# Refining a helical minibinder against a YceI family protein

The target was a YceI family protein from Amycolatopsis, possibly a single domain of it.

Target sequence: MSDTELLPAPAGTGRTLRPDRCVVEPSLRFLRFPLARARFTATAGYLDVSEDPALFVELDVPSVRTYPWPLKYLIRHDARVLTFTSGEFVVEGRRVRIDGWIGDRPLVLSGELRPVDEEGIVLWAKGILPRPRRAPWYVRRVHVEIAIEFVR

Its binding site was largely hydrophobic. It included strands bearing Phe30, Phe33 and Leu35, with Leu31 in a connecting loop, helical residues from Trp69 to Leu74, and a loop carrying Trp137, Tyr138 and Arg140.

Starting binder, 75 residues: NLLEIMLDYIFANILIEEGEKAAADPNASDEELDEYIEYFEDAIEAFIAKGLDKDKETMNRLKSTLRKLIAKRNQ

Predicted starting complex, target first:
């Protein structure tokens, strides 16, 4: 018997990410004032909402676009790919709560599943990342908003 | 460095102005007041850590507004 924990999961009822239909947007604010935002390109992903729900999303770090535009030159990241991997994933009707990790940092996503057609579904979700360790005091958290289309 | 300290003061002044408005706002929610209190506590801690607490004027302003916010939260 081979060690199957390291192999890809078998194909099933899951859906794969449509790269051209994805928005992943972290942002910073101070009180009510927006300071900055960024947008990442998603390159791959998988969503299954059956008996063992799972979410996986792969982001292309060099593709990041920022507002204001010079901010991306201040964002240094050693990895070229950043992944979200779900752990506990609760589905109640259209509502979802997904506990997981973005890289090695915890991230809880809360949102909705919205059908597009018989083959497609959009995950709309929000979360809050802990502030970076060396962030100045006026940056307390990173807000994350996603809209990701998955198709069968 | 000089830019970092300048930004600390810019954001502290904004925080004081907005905190005074929140402390005076009869409709401020407990959640909103708690968020302000956390910002003020973090600002004071950062100023102390950087030795900026020797500037009594700004430090006293931060503490004064924080006391108003806490008093309002506890009414």

The binder's first helix laid Phe11, Ile14 and Leu15 against target aromatic rings, while its second offered Glu38 and Asp42 to target Arg140. All structures and binding outcomes described here were computed, and none was measured.

## Variant 1: p.Tyr39Ile and p.Phe40Thr

Introduced into the starting design, p.Tyr39Ile and p.Phe40Thr produced a predicted gain in binding. In the second helix, Ile39 gave up tyrosine's contacts with target Leu31 and Tyr138, including a backbone hydrogen bond, but kept Phe30 and Arg140 and reached Trp137. Binder Ala12 also gained contact with Trp137. Position 40 had no steady target contact before or after, although its contribution could not be separated. Both substitutions entered the parent sequence, the best design so far.

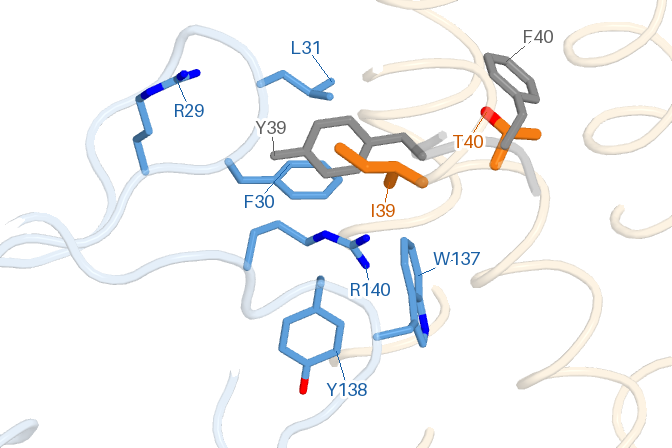
Substitutions p.Tyr39Ile and p.Phe40Thr near target Phe30, Leu31, Trp137 and Arg140, with old side chains gray, new ones orange and target residues blue. Here and below, any dashes link polar atoms that lie close in one sampled model; a bond that most other predictions lack is treated as absent in the text.

## Variant 2: p.Leu15Val

With p.Leu15Val on the binder, predicted affinity decreased relative to the parent sequence. In the first helix, valine retained leucine's contacts with target Phe30 and Trp137 but lost Leu31, and binder Ala12 left Trp137. The shorter side chain probably underfilled this hydrophobic patch.

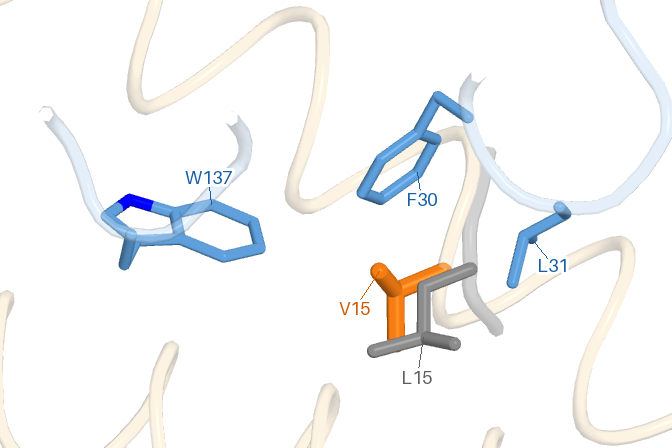
Substitution p.Leu15Val beside target Phe30, Leu31 and Trp137.

## Variant 3: p.Phe11Leu and p.Glu18Pro

The binder bearing p.Phe11Leu and p.Glu18Pro was predicted to engage the target far less tightly than the parent sequence did. Leu11 kept phenylalanine's partners, but Pro18 lost target Phe33, and binder Leu15 lost Leu31 and Trp137. The missing ring, proline's distortion of the first helix, or both could have been responsible.

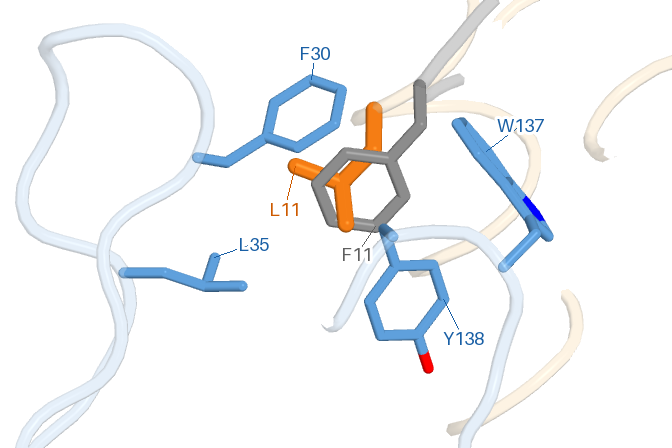
Substitution p.Phe11Leu among target Phe30, Leu35, Trp137 and Tyr138.

## Variant 4: p.Ile39Asp

Placed in the parent sequence, p.Ile39Asp produced a loss in modelled binding. Aspartate formed a salt bridge with target Arg140 but surrendered isoleucine's packing against Phe30 and Trp137. The ion pair apparently could not repay the lost hydrophobic burial.

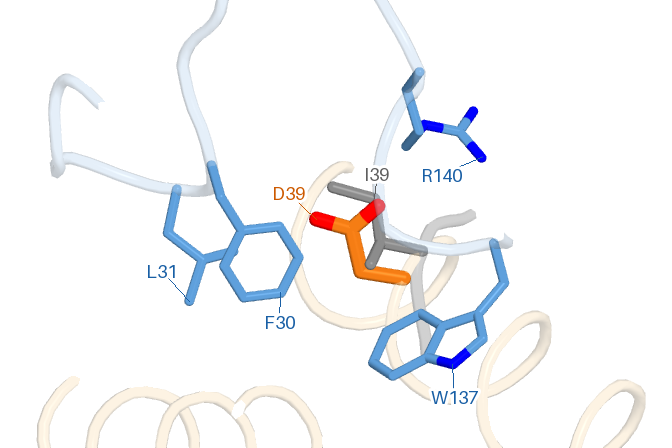
Substitution p.Ile39Asp near target Phe30, Trp137 and Arg140.

## Variant 5: p.Tyr36His

With p.Tyr36His, computed affinity roughly matched that of the parent sequence, which was retained. Histidine rested on target Leu31 as tyrosine had, suggesting a tolerant position in the second helix. Elsewhere, target Arg32 switched its salt bridge from binder Glu32 to Glu18, and binder Glu38 lost its bridge to Arg140.

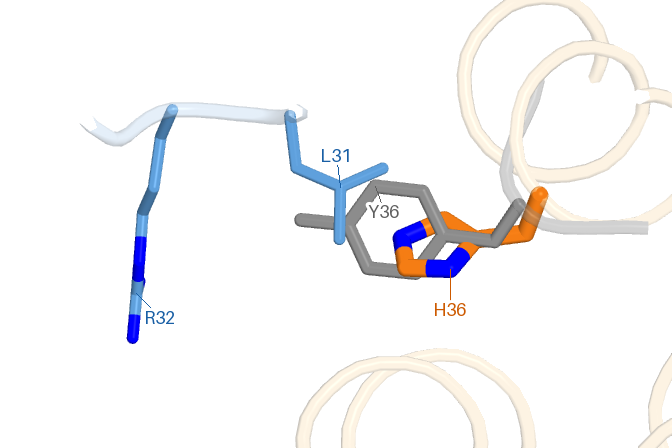
Substitution p.Tyr36His beside target Leu31 and Arg32.

## Variant 6: p.Glu18Asp and p.Phe47Tyr

The binder carrying p.Glu18Asp and p.Phe47Tyr was expected to hold the target less tightly than the parent sequence did. Asp18 still met target Leu31 and Phe33. Position 47 lost its glancing contact with target Trp137, and binder Ala12 also left that ring. Packing there may have loosened, but neither substitution was tested alone.

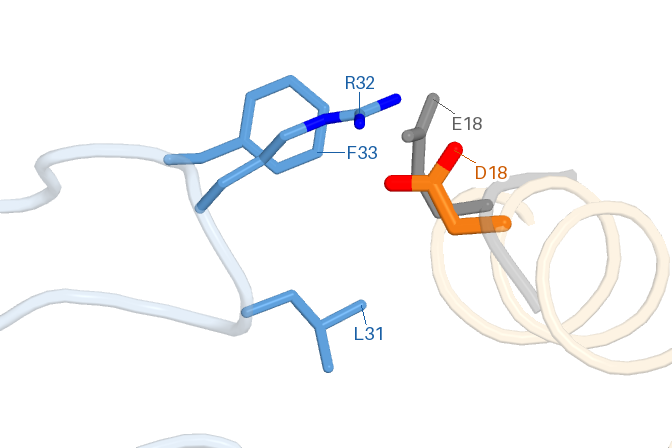
Substitution p.Glu18Asp near target Leu31, Arg32 and Phe33.

## Variant 7: p.Tyr36Gln

Introducing p.Tyr36Gln produced essentially no net change in predicted binding, and the parent sequence stood. Glutamine preserved the contact with target Leu31, as histidine had, so an aromatic ring seemed unnecessary here.

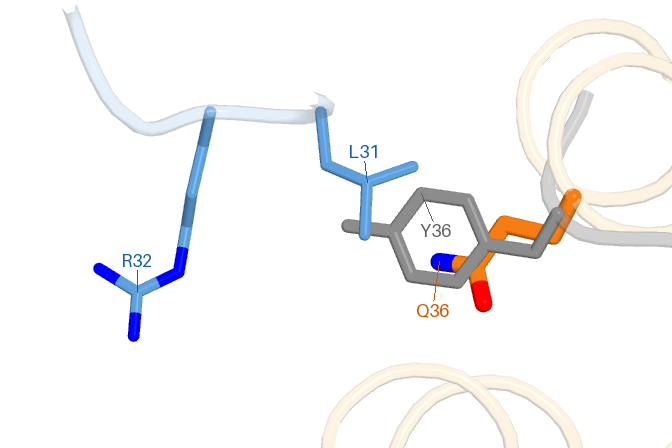
Substitution p.Tyr36Gln beside target Leu31 and Arg32.

## Variant 8: p.Ile39Met

With p.Ile39Met, modelled affinity fell below that of the parent sequence. Methionine kept target Phe30, Trp137 and Arg140 and added Leu31, so the contacts did not explain the loss. Its flexible chain may have been costlier to immobilize than isoleucine.

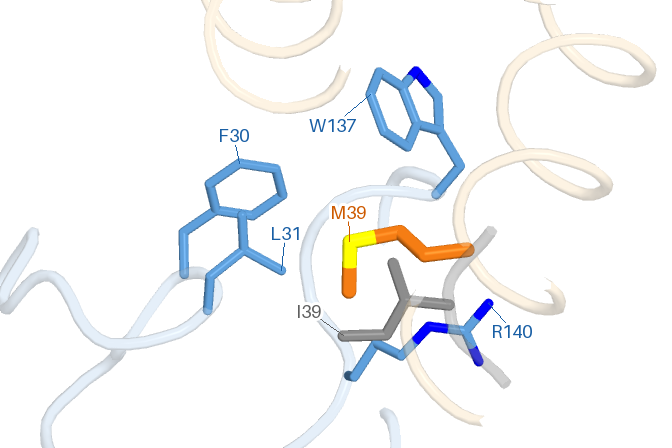
Substitution p.Ile39Met among target Phe30, Leu31, Trp137 and Arg140.

## Variant 9: p.Asp25Asn

The binder bearing p.Asp25Asn was predicted to engage the target about as tightly as the parent sequence did. Asp25, in a binder loop, only grazed target Arg32, and asparagine made no lasting contact. The charge appeared dispensable, and the substitution was not kept.

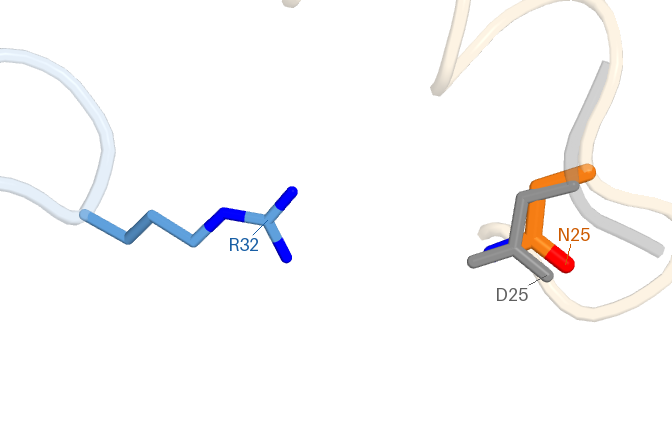
Substitution p.Asp25Asn near target Arg32.

## Variant 10: p.Leu7Asp and p.Ile39Met

Together, p.Leu7Asp and p.Ile39Met produced a large loss in predicted binding. In the first helix, Asp7 retained target Tyr138 and added Trp69, while Met39 repeated its earlier contacts. Because p.Ile39Met alone had cost less, aspartate probably added a penalty by bringing a charge against aromatic surfaces.

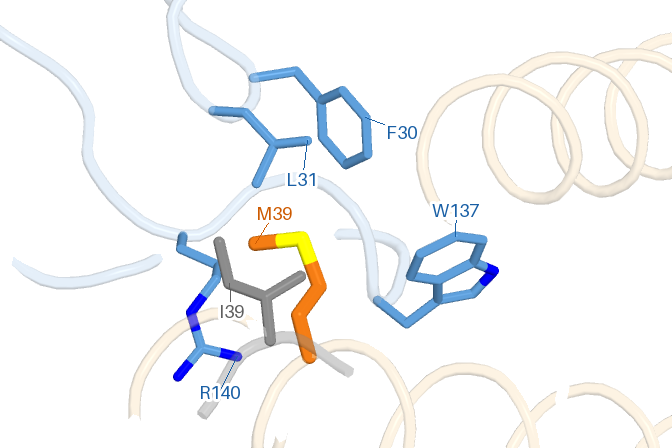
Substitution p.Ile39Met beside target Phe30, Leu31, Trp137 and Arg140.

## Variant 11: p.Glu18Ile

With p.Glu18Ile, predicted affinity increased relative to the parent sequence. Isoleucine let go of target Leu31 but stayed on Phe33, whose ring plausibly preferred a nonpolar neighbor. Contacts also shifted along the first helix: binder Phe11 and Ile14 left target Phe30, while binder Leu3, Glu4 and Met6 reached Tyr73, Leu74 and Trp69, respectively. The substitution was carried forward.

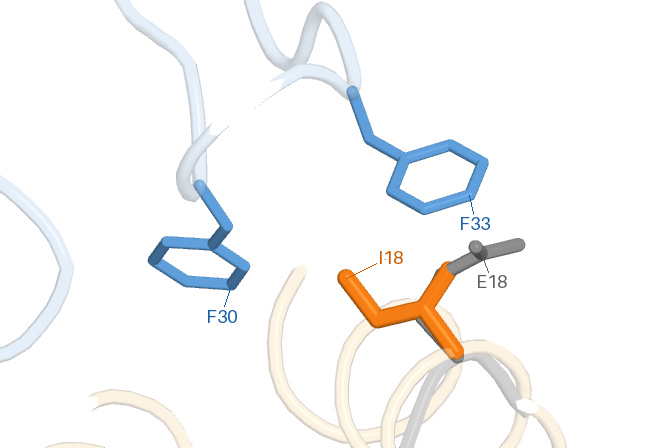
Substitution p.Glu18Ile near target Phe30 and Phe33, with the old binder laid onto the new pose.

## Variant 12: p.Glu35Pro and p.Ala43Val

The binder with p.Glu35Pro and p.Ala43Val was modelled as binding less tightly than the parent sequence. Pro35 kept target Leu31 and added Phe30, and Val43 remained on Trp137, but binder Glu32 lost Leu31. Both new residues are poorer helix formers than those they replaced, so either might have strained the second helix.

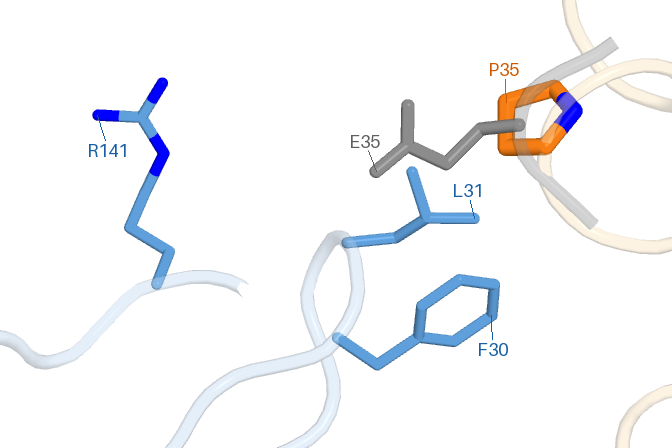
Substitution p.Glu35Pro near target Phe30, Leu31 and Arg141.

## Variant 13: p.Lys21Arg

In the parent sequence, p.Lys21Arg produced no appreciable change in computed binding and was not adopted. Neither side chain made steady contact with the target, and the positive charge on the first helix was conserved.

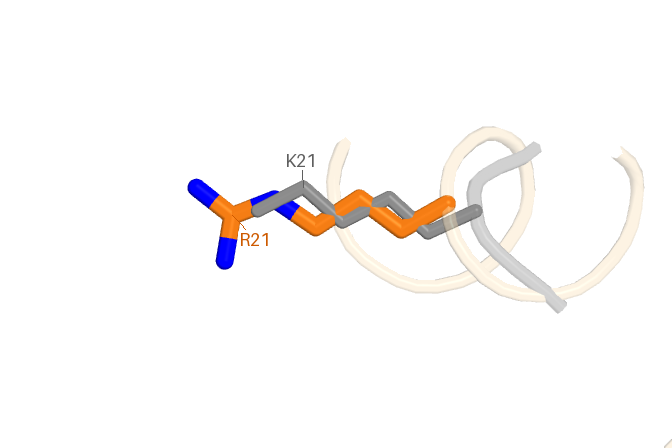
Substitution p.Lys21Arg, with no target residue close enough to be drawn.

## Variant 14: p.Leu7Ala

With p.Leu7Ala, expected affinity decreased relative to the parent sequence. Leu7 by now lay against target Pro70, Leu74 and Tyr138, whereas alanine reached only Tyr138. Binder Met6 also lost Trp69, suggesting that leucine's bulk helped seat this end of the helix.

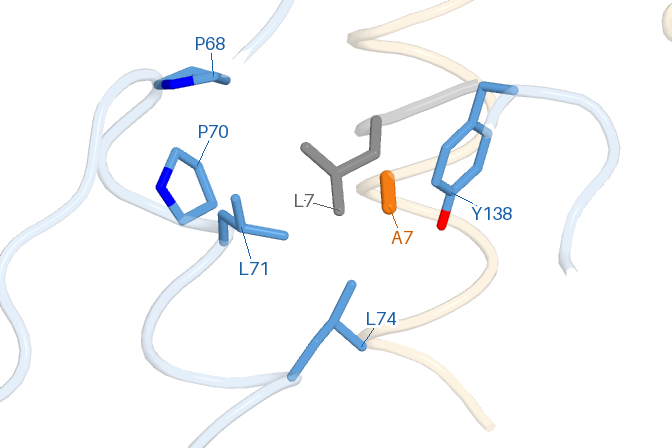
Substitution p.Leu7Ala near target Pro70, Leu74 and Tyr138.

## Variant 15: p.Leu7Ile and p.Phe11Val

The binder bearing p.Leu7Ile and p.Phe11Val was predicted to engage the target much less tightly than the parent sequence did. Ile7 lost target Pro70 and Leu74, Val11 exchanged Pro68 for Phe30, and binder Leu3 and Met6 left Tyr73 and Trp69. Hydrophobicity without a matching shape seemed insufficient, although the two substitutions' effects could not be separated.

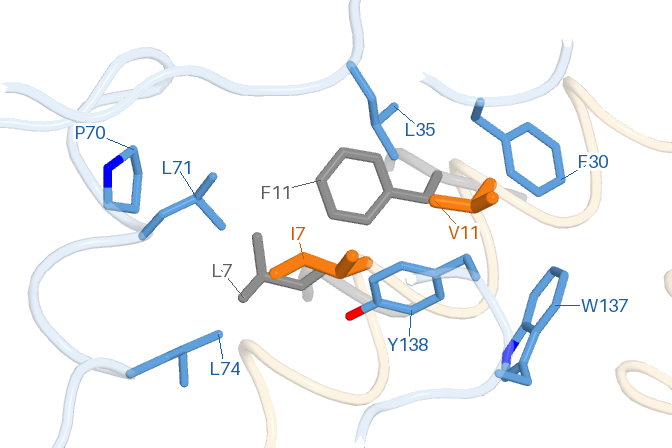
Substitutions p.Leu7Ile and p.Phe11Val among target Phe30, Pro70, Leu74, Trp137 and Tyr138.

## Variant 16: p.Leu3Ile

Introduced into the parent sequence, p.Leu3Ile produced a gain in predicted binding. Near the start of the first helix, isoleucine kept target Tyr73 and added Pro70, although binder Glu4 lost Leu74. Branching closer to the backbone may have fitted these rings better. This variant became the parent sequence.

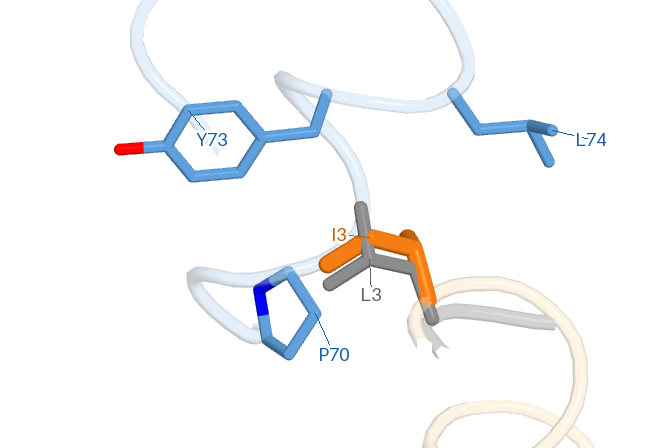
Substitution p.Leu3Ile beside target Pro70, Tyr73 and Leu74.

## Variant 17: p.Leu7Met and p.Glu35Asn

With p.Leu7Met and p.Glu35Asn, computed affinity fell far below that of the parent sequence. Met7 kept target Tyr138 but lost Pro70, Leu71 and Leu74, and Asn35 lost Leu31. The binder shifted, withdrawing Ile3 and Met6 from the target's helical patch. This resembled the alanine result at position 7, but a role for Asn35 could not be excluded.

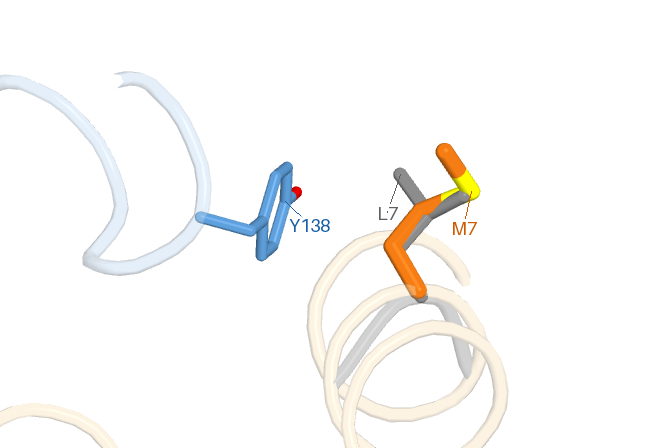
Substitution p.Leu7Met near target Tyr138, with the old binder laid onto the new pose.

## Variant 18: p.Asp8Trp

The binder carrying p.Asp8Trp was expected to bind far less tightly than the parent sequence. Asp8 had formed a hydrogen bond from the first helix to target Trp137, which a bulky indole probably could not replace. The variant could not be placed reliably on the target, so its contacts remained unknown.

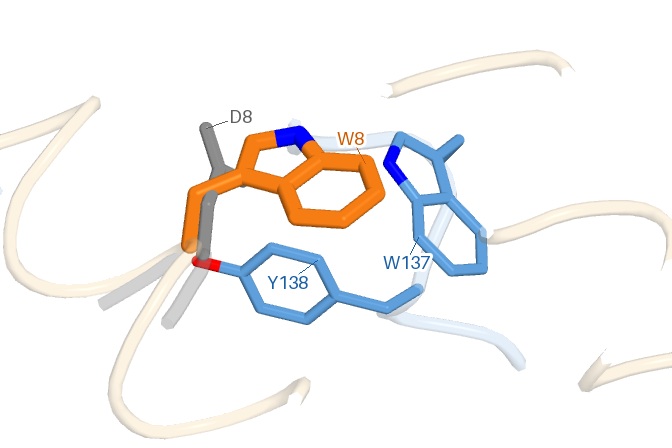
Substitution p.Asp8Trp near target Trp137 and Tyr138.

## Variant 19: p.Ile18Met

Placed in the parent sequence, p.Ile18Met produced a large loss in modelled binding. Ile18 had by then come to touch target Phe30 as well as Phe33, and methionine traded Phe30 for Leu31. Distant binder residues Ile3 and Met6 lost the helical patch, suggesting that shape at position 18 influenced the seating of the whole helix.

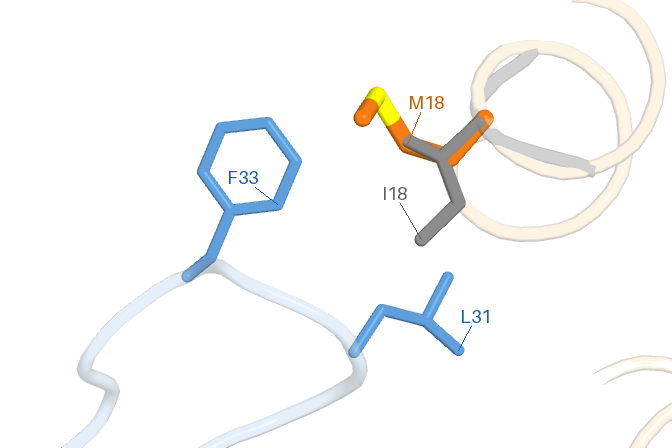
Substitution p.Ile18Met near target Leu31 and Phe33, with the old binder laid onto the new pose.

## What the target wanted from a binder

The best design was variant 16, which combined p.Leu3Ile, p.Glu18Ile, p.Tyr39Ile and p.Phe40Thr. Its interface was modelled with confidence, and its predicted binding far surpassed that of the starting design.

Final sequence: NLIEIMLDYIFANILIEIGEKAAADPNASDEELDEYIEITEDAIEAFIAKGLDKDKETMNRLKSTLRKLIAKRNQ

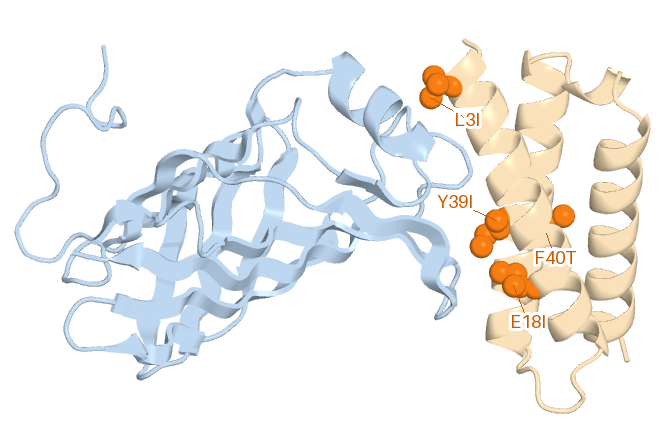
The final complex, with the target pale blue, the binder pale orange and side chains that differ from the start as orange spheres.

The predictions favored a hydrophobic face along the first helix that spanned the site. Binder Ile3, Met6 and Leu7 covered the target's helical patch, Phe11 lay against Leu35, Trp137 and Tyr138, Leu15 bridged Phe30 and Trp137, and Ile18 met Phe30 and Phe33. On the second helix, they favored compact, branched Ile39 against target Phe30 and Trp137. Polar support came from binder Asp8, hydrogen bonded to Trp137, and from binder Glu38 and Asp42, paired with Arg140. Positions 21, 25 and 36 tolerated the substitutions tried.

The predictions argued against shortening Leu7 or Leu15, placing aspartate at 7 or 39, or putting tryptophan at 8. Smaller residues at 11 and prolines within the helices also fared poorly, though they were tried only in pairs of substitutions. Among nonpolar residues, shape mattered: the predictions favored isoleucine over leucine at position 3, and over flexible methionine at 18 and 39.